# Shaping a minibinder against a DUF3303 protein

The target is a DUF3303 domain-containing protein from Mycobacteriaceae. Its binding site spans a helix and neighbouring strands, with many aromatic and other nonpolar side chains.

Target sequence: MKYVVSMNFRLNGSASENEAAAKRMLDLYAKWSPPEGSTFHQFVGRLDGGGTFAVIETDNPSDLATTTAMFGPYVDYQIYPVQDINDTVRAAQQGVAYRESVS

Starting binder sequence: SFFLSSLELYFLVFYLFMAAAYYKSKGRMTSELYDLISELKEAVTGGESDEKIQELVRKIARVIAKIDDDDFDDQ

Modelled complex:
């Protein structure tokens, strides 16, 4: 299944506190490896510089939860389960069929 | 004029660590990119100067641009 992962740095402290937190995050992330069996389809930066989006495909979504637990003090995550647009069209058609079947 | 702050530099480093995962997943991780990313990880964890880290960031950006150009030549 595909997930859109939003990643934004937490900037809740003073400038020096944010620098120290970012450095600590990099020390942790330098030793991290992506979970096996995940596919990284897209990685893009926001035009406003506020963060990044990634499109990750995995059959083990608990791996995403593990990653957010590891870096959560430093990175504000949002994770959206998504699908290809043709599957969304199919779901919408099934929704119409259901409503038409109910008098 | 402005210098790149340490915080801005650390964000760029994070973006490059994530970009490396992306290129690896696409099967486009060259040995040159792998070696430079490894060097960047060691520089960060070893407490190297911001100037050294920024030099590595610039080198990696050039290698990424080269990889992207080579993909157009292969198509």
């Amino acid at each position: 299944m595909k997930y859109v992962v939003s990643m934004n740095f937490r900037l809740n402290g003073s400038a020096s506190e944010n620098e120290a937190a970012a450095k600590r995050m990099l020390d942790l992330y330098a030793k991290w490896s992506p979970p096996e069996g995940s596919t990284f389809h897209q990685f893009v930066g926001r035009l406003d510089g506020g963060g990044t989006f990634a499109v990750i495909e995995t059959d083990n979504p608990s791996d995403l939860a593990t990653t957010t637990a590891m870096f959560g003090p430093y990175v504000d995550y949002q994770i959206y389960p998504v699908q290809d647009i043709n599957d969304t069209v199919r779901a919408a058609q099934q929704g119409v069929a259901y409503r038409e079947s109910v008098s | 004029s402005f210098f790149l702050s340490s915080l801005e530099l650390y964000f760029l480093v994070f973006y490059l660590f994530m970009a490396a995962a992306y290129y690896k997943s696409k099967g486009r991780m060259t040995s040159e990119l792998y070696d430079l990313i490894s060097e960047l990880k060691e520089a960060v964890t070893g407490g190297e100067s911001d100037e050294k880290i920024q030099e590595l960031v610039r080198k990696i950006a050039r290698v990424i641009a080269k990889i992207d150009d080579d993909d157009f030549d292969d198509q």

The 75-residue binder lays its first helix across this site, with further contact from its second. Each variant modifies the best design so far, and only improvements are carried forward. All structures and binding effects here are computed predictions, not laboratory measurements.

## 1. Binder position 41

How does threonine in place of Lys41 affect the thermodynamic favourability of binding? It is predicted to go down. Both side chains rest against target Ala30 from the second helix, so the contacts leave the loss unexplained.

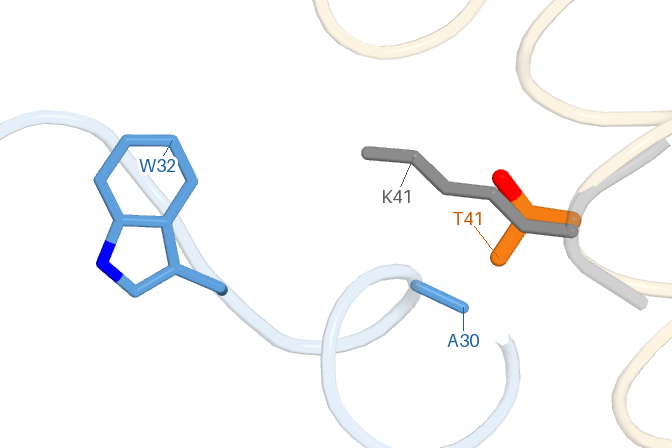
Threonine (new, orange) in place of Lys41 (old, gray), with target Ala30 and Trp32 in blue. In every panel, a dashed line is a polar contact in that particular model; the description keeps to bonds found in a majority of the models.

## 2. Binder position 15

Is the variant with isoleucine in place of Tyr15 worse at binding than the best design so far? No, the predictions are comparable. This first-helix position keeps target Thr52 and trades target Phe9 for Phe43, suggesting that a branched hydrocarbon serves about as well as a ring. Tyrosine stays.

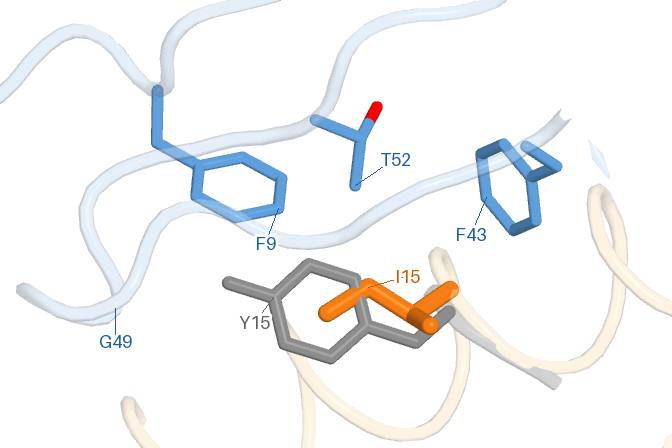
Isoleucine in place of Tyr15, with target Phe9, Phe43 and Thr52.

## 3. Binder position 17

Hypothetically, would asparagine in place of Phe17 make binding worse or better? Far worse, by prediction. The ring lies against Leu26 and Ala30 on the target helix, whereas the asparagine variant cannot be placed reliably. A small polar amide probably suits this greasy patch poorly.

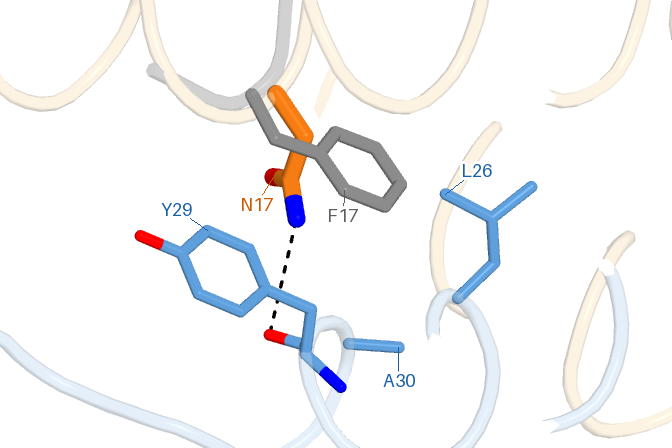
Asparagine in place of Phe17, with target Leu26, Tyr29 and Ala30.

## 4. Binder position 17

Should we expect leucine in place of Phe17 to leave binding intact, or change it? Expect a change for the worse. Leucine only grazes target Leu26, Tyr29 and Ala30. Being nonpolar seems insufficient without the ring's reach and breadth.

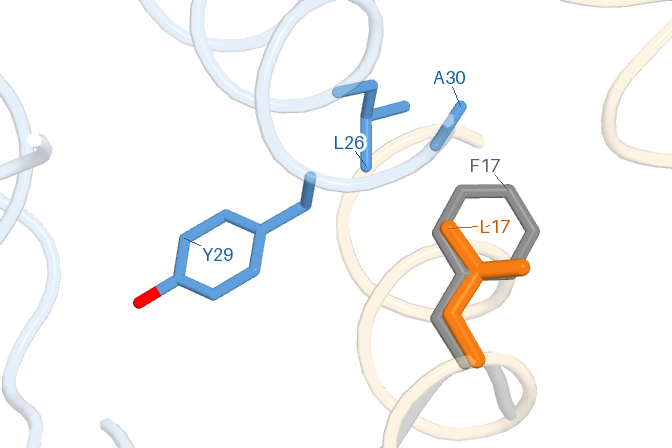
Leucine in place of Phe17, with target Leu26, Tyr29 and Ala30.

## 5. Binder positions 10 and 11

Would phenylalanine in place of Tyr10, with leucine in place of Phe11, count as affinity maturation? No, predicted affinity erodes. Position 10 still meets target Ala22, Lys23 and Leu26, and position 11 still meets target Phe9. The missing hydroxyl or ring could matter, but the contacts do not explain the decline.

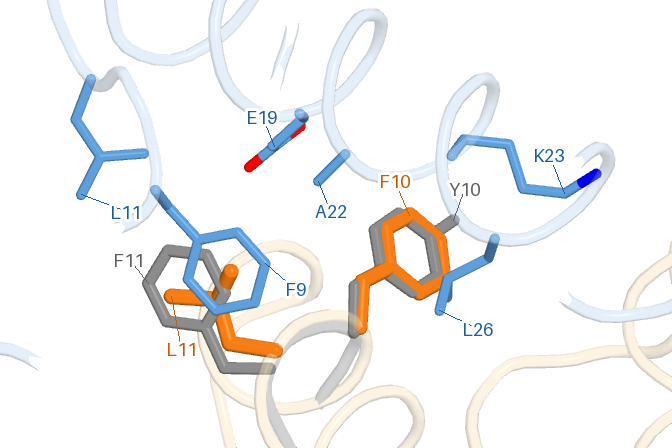
Phenylalanine in place of Tyr10 and leucine in place of Phe11, with target Phe9, Ala22 and Leu26.

## 6. Binder position 18

What does proline in place of Met18 do to the favourability of binding? It lowers it in the model. Methionine reaches Met7, Phe40 and Phe43 on the target strands; proline meets only target Tyr29 and Phe43. Proline also lacks the backbone NH that a helix uses for hydrogen bonding, and distortion might explain why binder Phe17 leaves target Leu26.

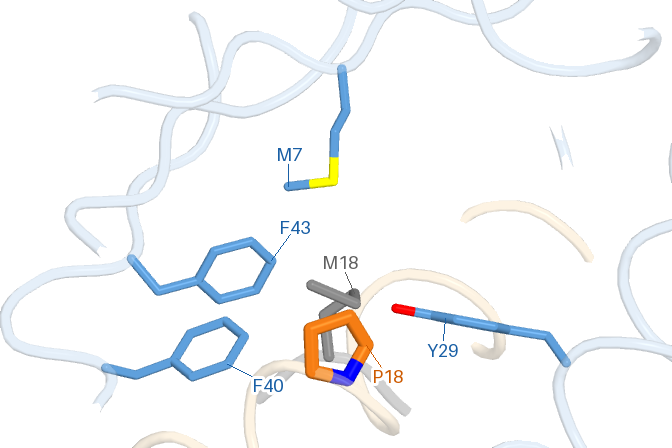
Proline in place of Met18, with target Met7, Tyr29, Phe40 and Phe43.

## 7. Binder positions 7 and 14

Does the variant with lysine in place of Leu7 and tyrosine in place of Phe14 bind worse than the best design so far? Yes, it is predicted to. Leu7 normally touches target Asn18 and Glu19, while Phe14 nestles among target Phe9, Met25 and Tyr29. The new arrangement is uncertain. Burying a hydroxyl could be costly, but the added charge may also contribute.

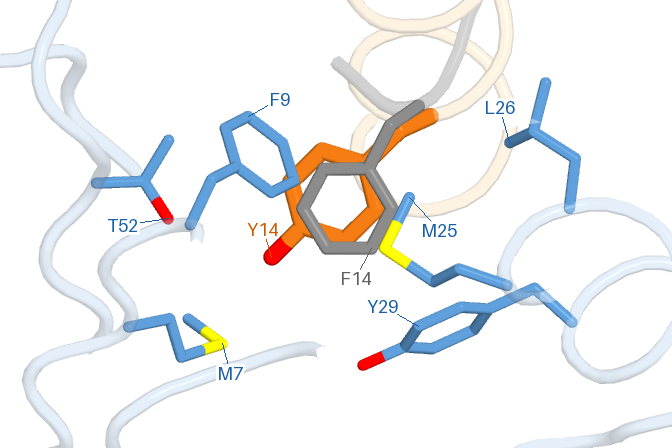
Tyrosine in place of Phe14, with target Phe9, Met25 and Tyr29.

## 8. Binder positions 10 and 17

Would tryptophan in place of Tyr10, with glutamate in place of Phe17, make a worse binder or a better one? A much worse one, as modelled. Both original rings lean on target Leu26, and no dependable complex emerges after their replacement. Charge on the nonpolar patch is a plausible cause, given the asparagine result, though tryptophan's bulk cannot be excluded.

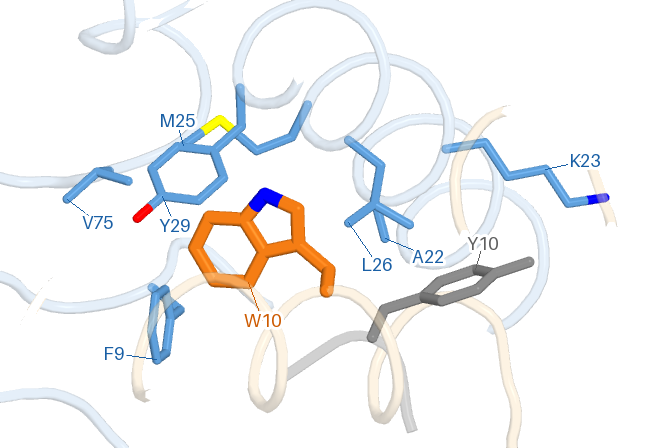
Tryptophan in place of Tyr10, with target Ala22, Lys23 and Leu26.

## 9. Binder positions 15 and 18

Should isoleucine in place of Tyr15, with glutamine in place of Met18, leave binding intact or change it? The prediction is a change for the better, and both are carried forward. Ile15 adds target Phe43 to tyrosine's partners, Phe9 and Thr52. Gln18 keeps target Met7 and Phe43 and trades Phe40 for Tyr29, while binder Phe14 gains target Leu26 and Val75.

Since isoleucine alone makes little difference, glutamine appears responsible, by itself or in partnership. It offers roughly methionine's length with a polar tip.

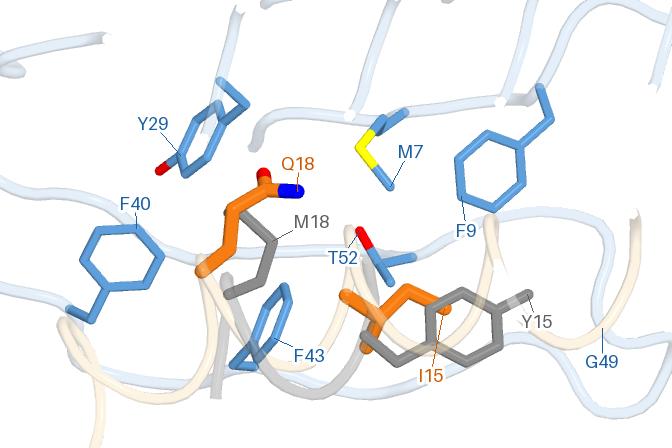
Glutamine in place of Met18 and isoleucine in place of Tyr15, with target Phe9, Tyr29 and Phe43.

## 10. Binder positions 26 and 45

Would tyrosine in place of Lys26, with glutamate in place of Thr45, mature affinity? No, computed affinity falls sharply. Lys26 hydrogen-bonds to the backbone of target His41, but tyrosine finds no lasting partner. On the second helix, Glu45 keeps target Ala30 and loses Lys31. Binder Ser25 also loses its hydrogen bond to the backbone of target Phe40, so the pair seems to loosen the hold on that strand.

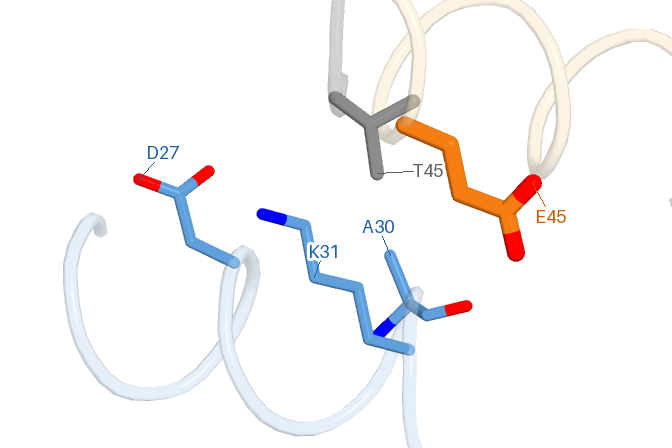
Glutamate in place of Thr45, with target Asp27, Ala30 and Lys31.

## 11. Binder positions 11 and 22

How does the favourability of binding respond to isoleucine in place of Phe11 and asparagine in place of Tyr22? It drops steeply in the prediction. Position 11 loses target Ala22, position 22 loses target Gln42, and binder Lys26 no longer hydrogen-bonds to target His41. Tyrosine may help seat the helix against the strand, although the two substitutions are not separated.

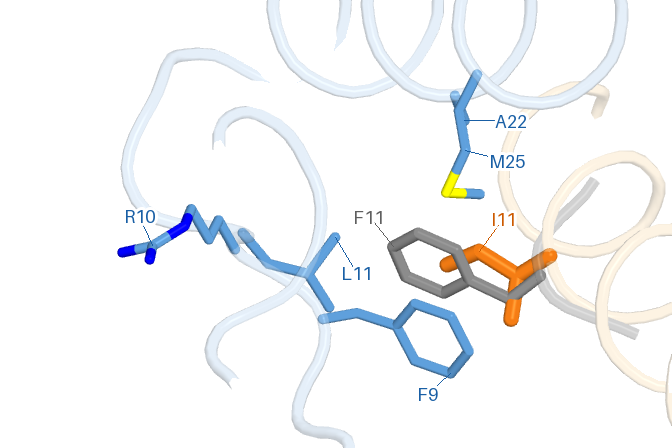
Isoleucine in place of Phe11, with target Phe9, Leu11 and Ala22.

## 12. Binder positions 13 and 14

Is the variant with methionine in place of both Val13 and Phe14 a worse binder than the best design so far? Yes, far worse by prediction. Position 13 keeps target Leu26, but position 14 loses target Met7 and Val75. A flexible chain may fill this hydrophobic pocket less well than a rigid ring, and extra bulk at 13 could also hurt.

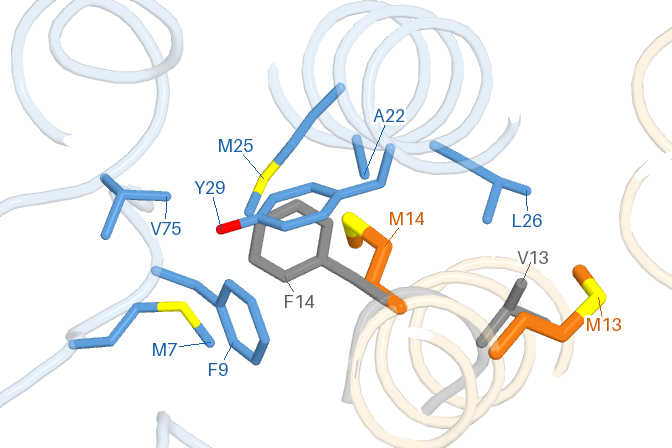
Methionine in place of Val13 and Phe14, with target Met7, Leu26 and Val75.

## 13. Binder position 13

Suppose we put alanine in place of Val13: would binding be worse or better? Better, as computed, and alanine is kept. It still touches target Leu26. Binder Phe11 gains target Met25 and binder Tyr22 regains target His41, although binder Phe14 leaves target Leu26. A smaller, helix-favouring residue may let its neighbours settle more comfortably.

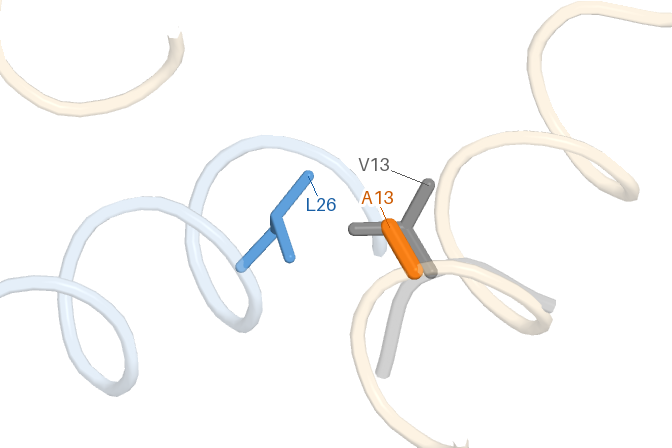
Alanine in place of Val13, with target Leu26.

## 14. Binder positions 10 and 11

Should we expect binding to stay intact or change with tryptophan in place of Tyr10 and glutamate in place of Phe11? Expect a large change for the worse. Tyr10 covers target Ala22, Lys23 and Leu26, and Phe11 covers target Phe9, Leu11, Ala22 and Met25. The variant's placement is too uncertain to interpret, but crowding at 10 or charge among nonpolar neighbours at 11 could be responsible.

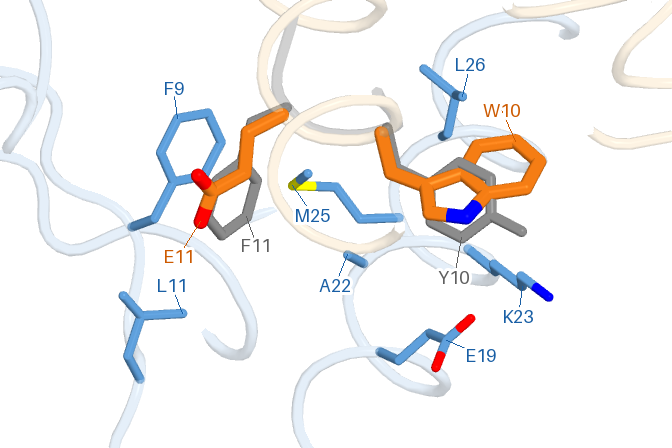
Tryptophan in place of Tyr10 and glutamate in place of Phe11, with target Phe9, Ala22 and Leu26.

## 15. Binder positions 15 and 25

Is threonine in place of Ile15, with asparagine in place of Ser25, an affinity-maturing change? No, modelled affinity declines. Thr15 retains target Phe43 but loses Phe9 and Thr52. Asn25 preserves the hydrogen bond to target Phe40's backbone but no longer packs against that residue. Either loss of packing could account for the result.

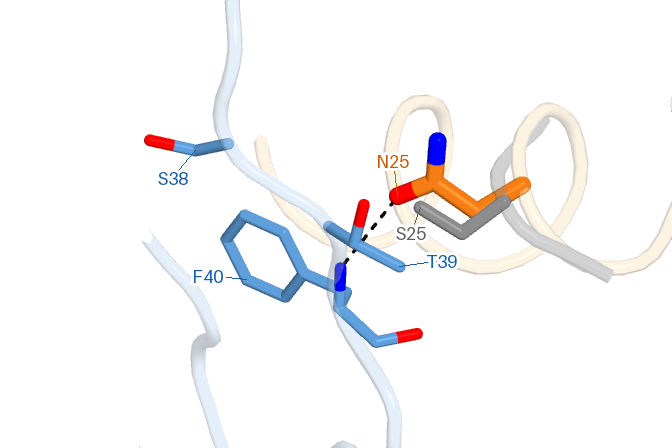
Asparagine in place of Ser25, with target Ser38, Thr39 and Phe40.

## 16. Binder position 18

What happens to the favourability of binding with serine in place of Gln18? It is predicted to decrease. Glutamine spans target Tyr29 and Phe43, whereas serine reaches only the latter, and binder Phe14 loses target Val75. Polarity without length is apparently not enough.

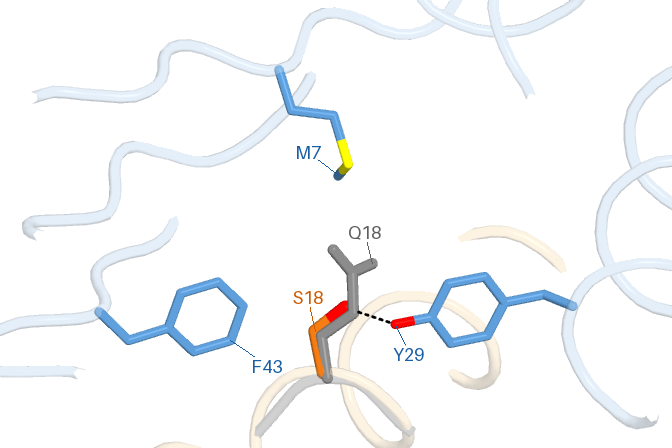
Serine in place of Gln18, with target Met7, Tyr29 and Phe43.

## 17. Binder position 41

Does tryptophan in place of Lys41 give a worse binder than the best design so far? Yes, according to the prediction. Lysine now only brushes target Ala30, while tryptophan lies against it and hydrogen-bonds to its backbone. Added contact does not guarantee improvement, and the cause of the loss is unclear.

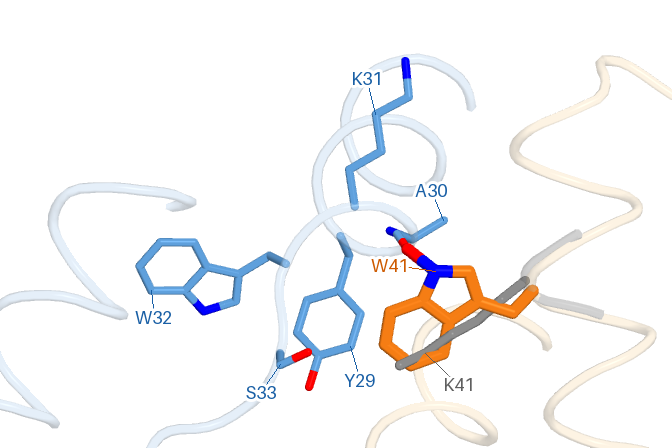
Tryptophan in place of Lys41, with target Ala30, Lys31 and Trp32.

## 18. Binder positions 11 and 26

Hypothetically, would glutamine in place of Phe11 and asparagine in place of Lys26 worsen binding or improve it? They improve predicted binding, and both are kept. Gln11 retains only target Phe9, giving up Leu11, Ala22 and Met25. Position 26 shifts its hydrogen bond from the backbone of target His41 to that of Phe40, and binder Tyr10 gains target Glu19.

A short amide may suit the strand better than flexible lysine, but neither substitution is tested alone, and the contacts do not clearly explain the gain.

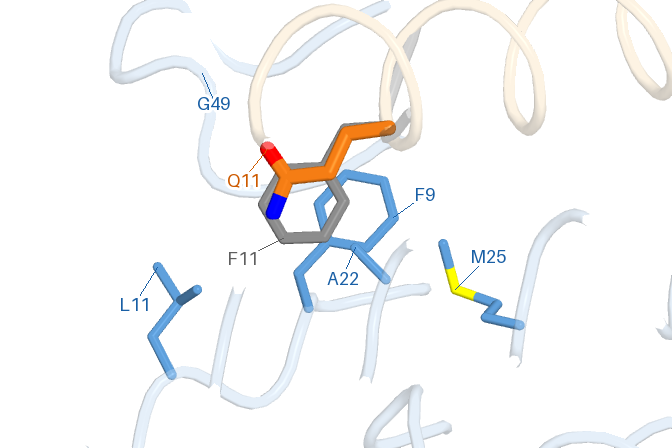
Glutamine in place of Phe11, with target Phe9, Leu11, Ala22 and Met25.

## 19. Binder position 25

Should aspartate in place of Ser25 leave binding intact, or change it? Predicted binding stays about the same, so serine remains. Aspartate loses packing against target Phe40 but keeps the hydrogen bond to its backbone and the contact with target Thr39, which may be what matters most here.

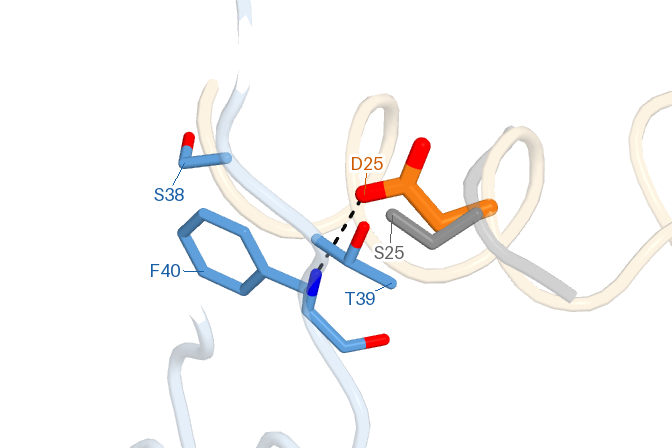
Aspartate in place of Ser25, with target Ser38, Thr39 and Phe40.

## What does this target want from a binder?

The best design overall carries Gln11, Ala13, Ile15, Gln18 and Asn26, and is predicted to bind far better than the start.

Final sequence: SFFLSSLELYQLAFILFQAAAYYKSNGRMTSELYDLISELKEAVTGGESDEKIQELVRKIARVIAKIDDDDFDDQ

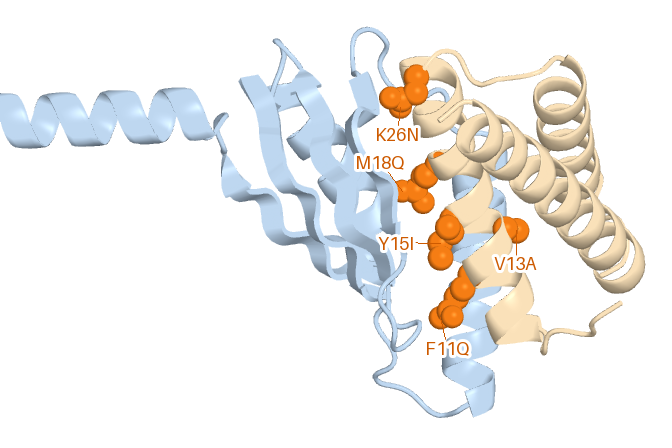
The final complex, with the target pale blue, the binder pale orange and the substituted side chains as orange spheres.

The predictions favour a first helix with an aromatic face. The clearest case is binder Phe17, over target Leu26, Tyr29 and Ala30, where even leucine falls short. Binder Phe14 fills the pocket of target Phe9, Met25, Tyr29, Phe71 and Val75, while binder Tyr10 covers the target helix and binder Tyr22 the strand. Evidence for keeping these three comes only from paired substitutions.

Between the binder's rings, the predictions favour small alanine at 13, a sizeable hydrophobic residue at 15 and glutamine's long amide at 18. Position 11 need not be aromatic, at least when glutamine there accompanies Asn26. Short polar side chains at 25 and 26 hydrogen-bond to the backbone of target Phe40, and on the binder's second helix Lys41 fares better than threonine or tryptophan.

The predictions argue against shrinking binder Phe17 or making it polar, and against proline or serine at 18. More tentatively, they disfavour tryptophan at 10, glutamate at 11 and combinations that sacrifice hydrogen bonding to the target strand.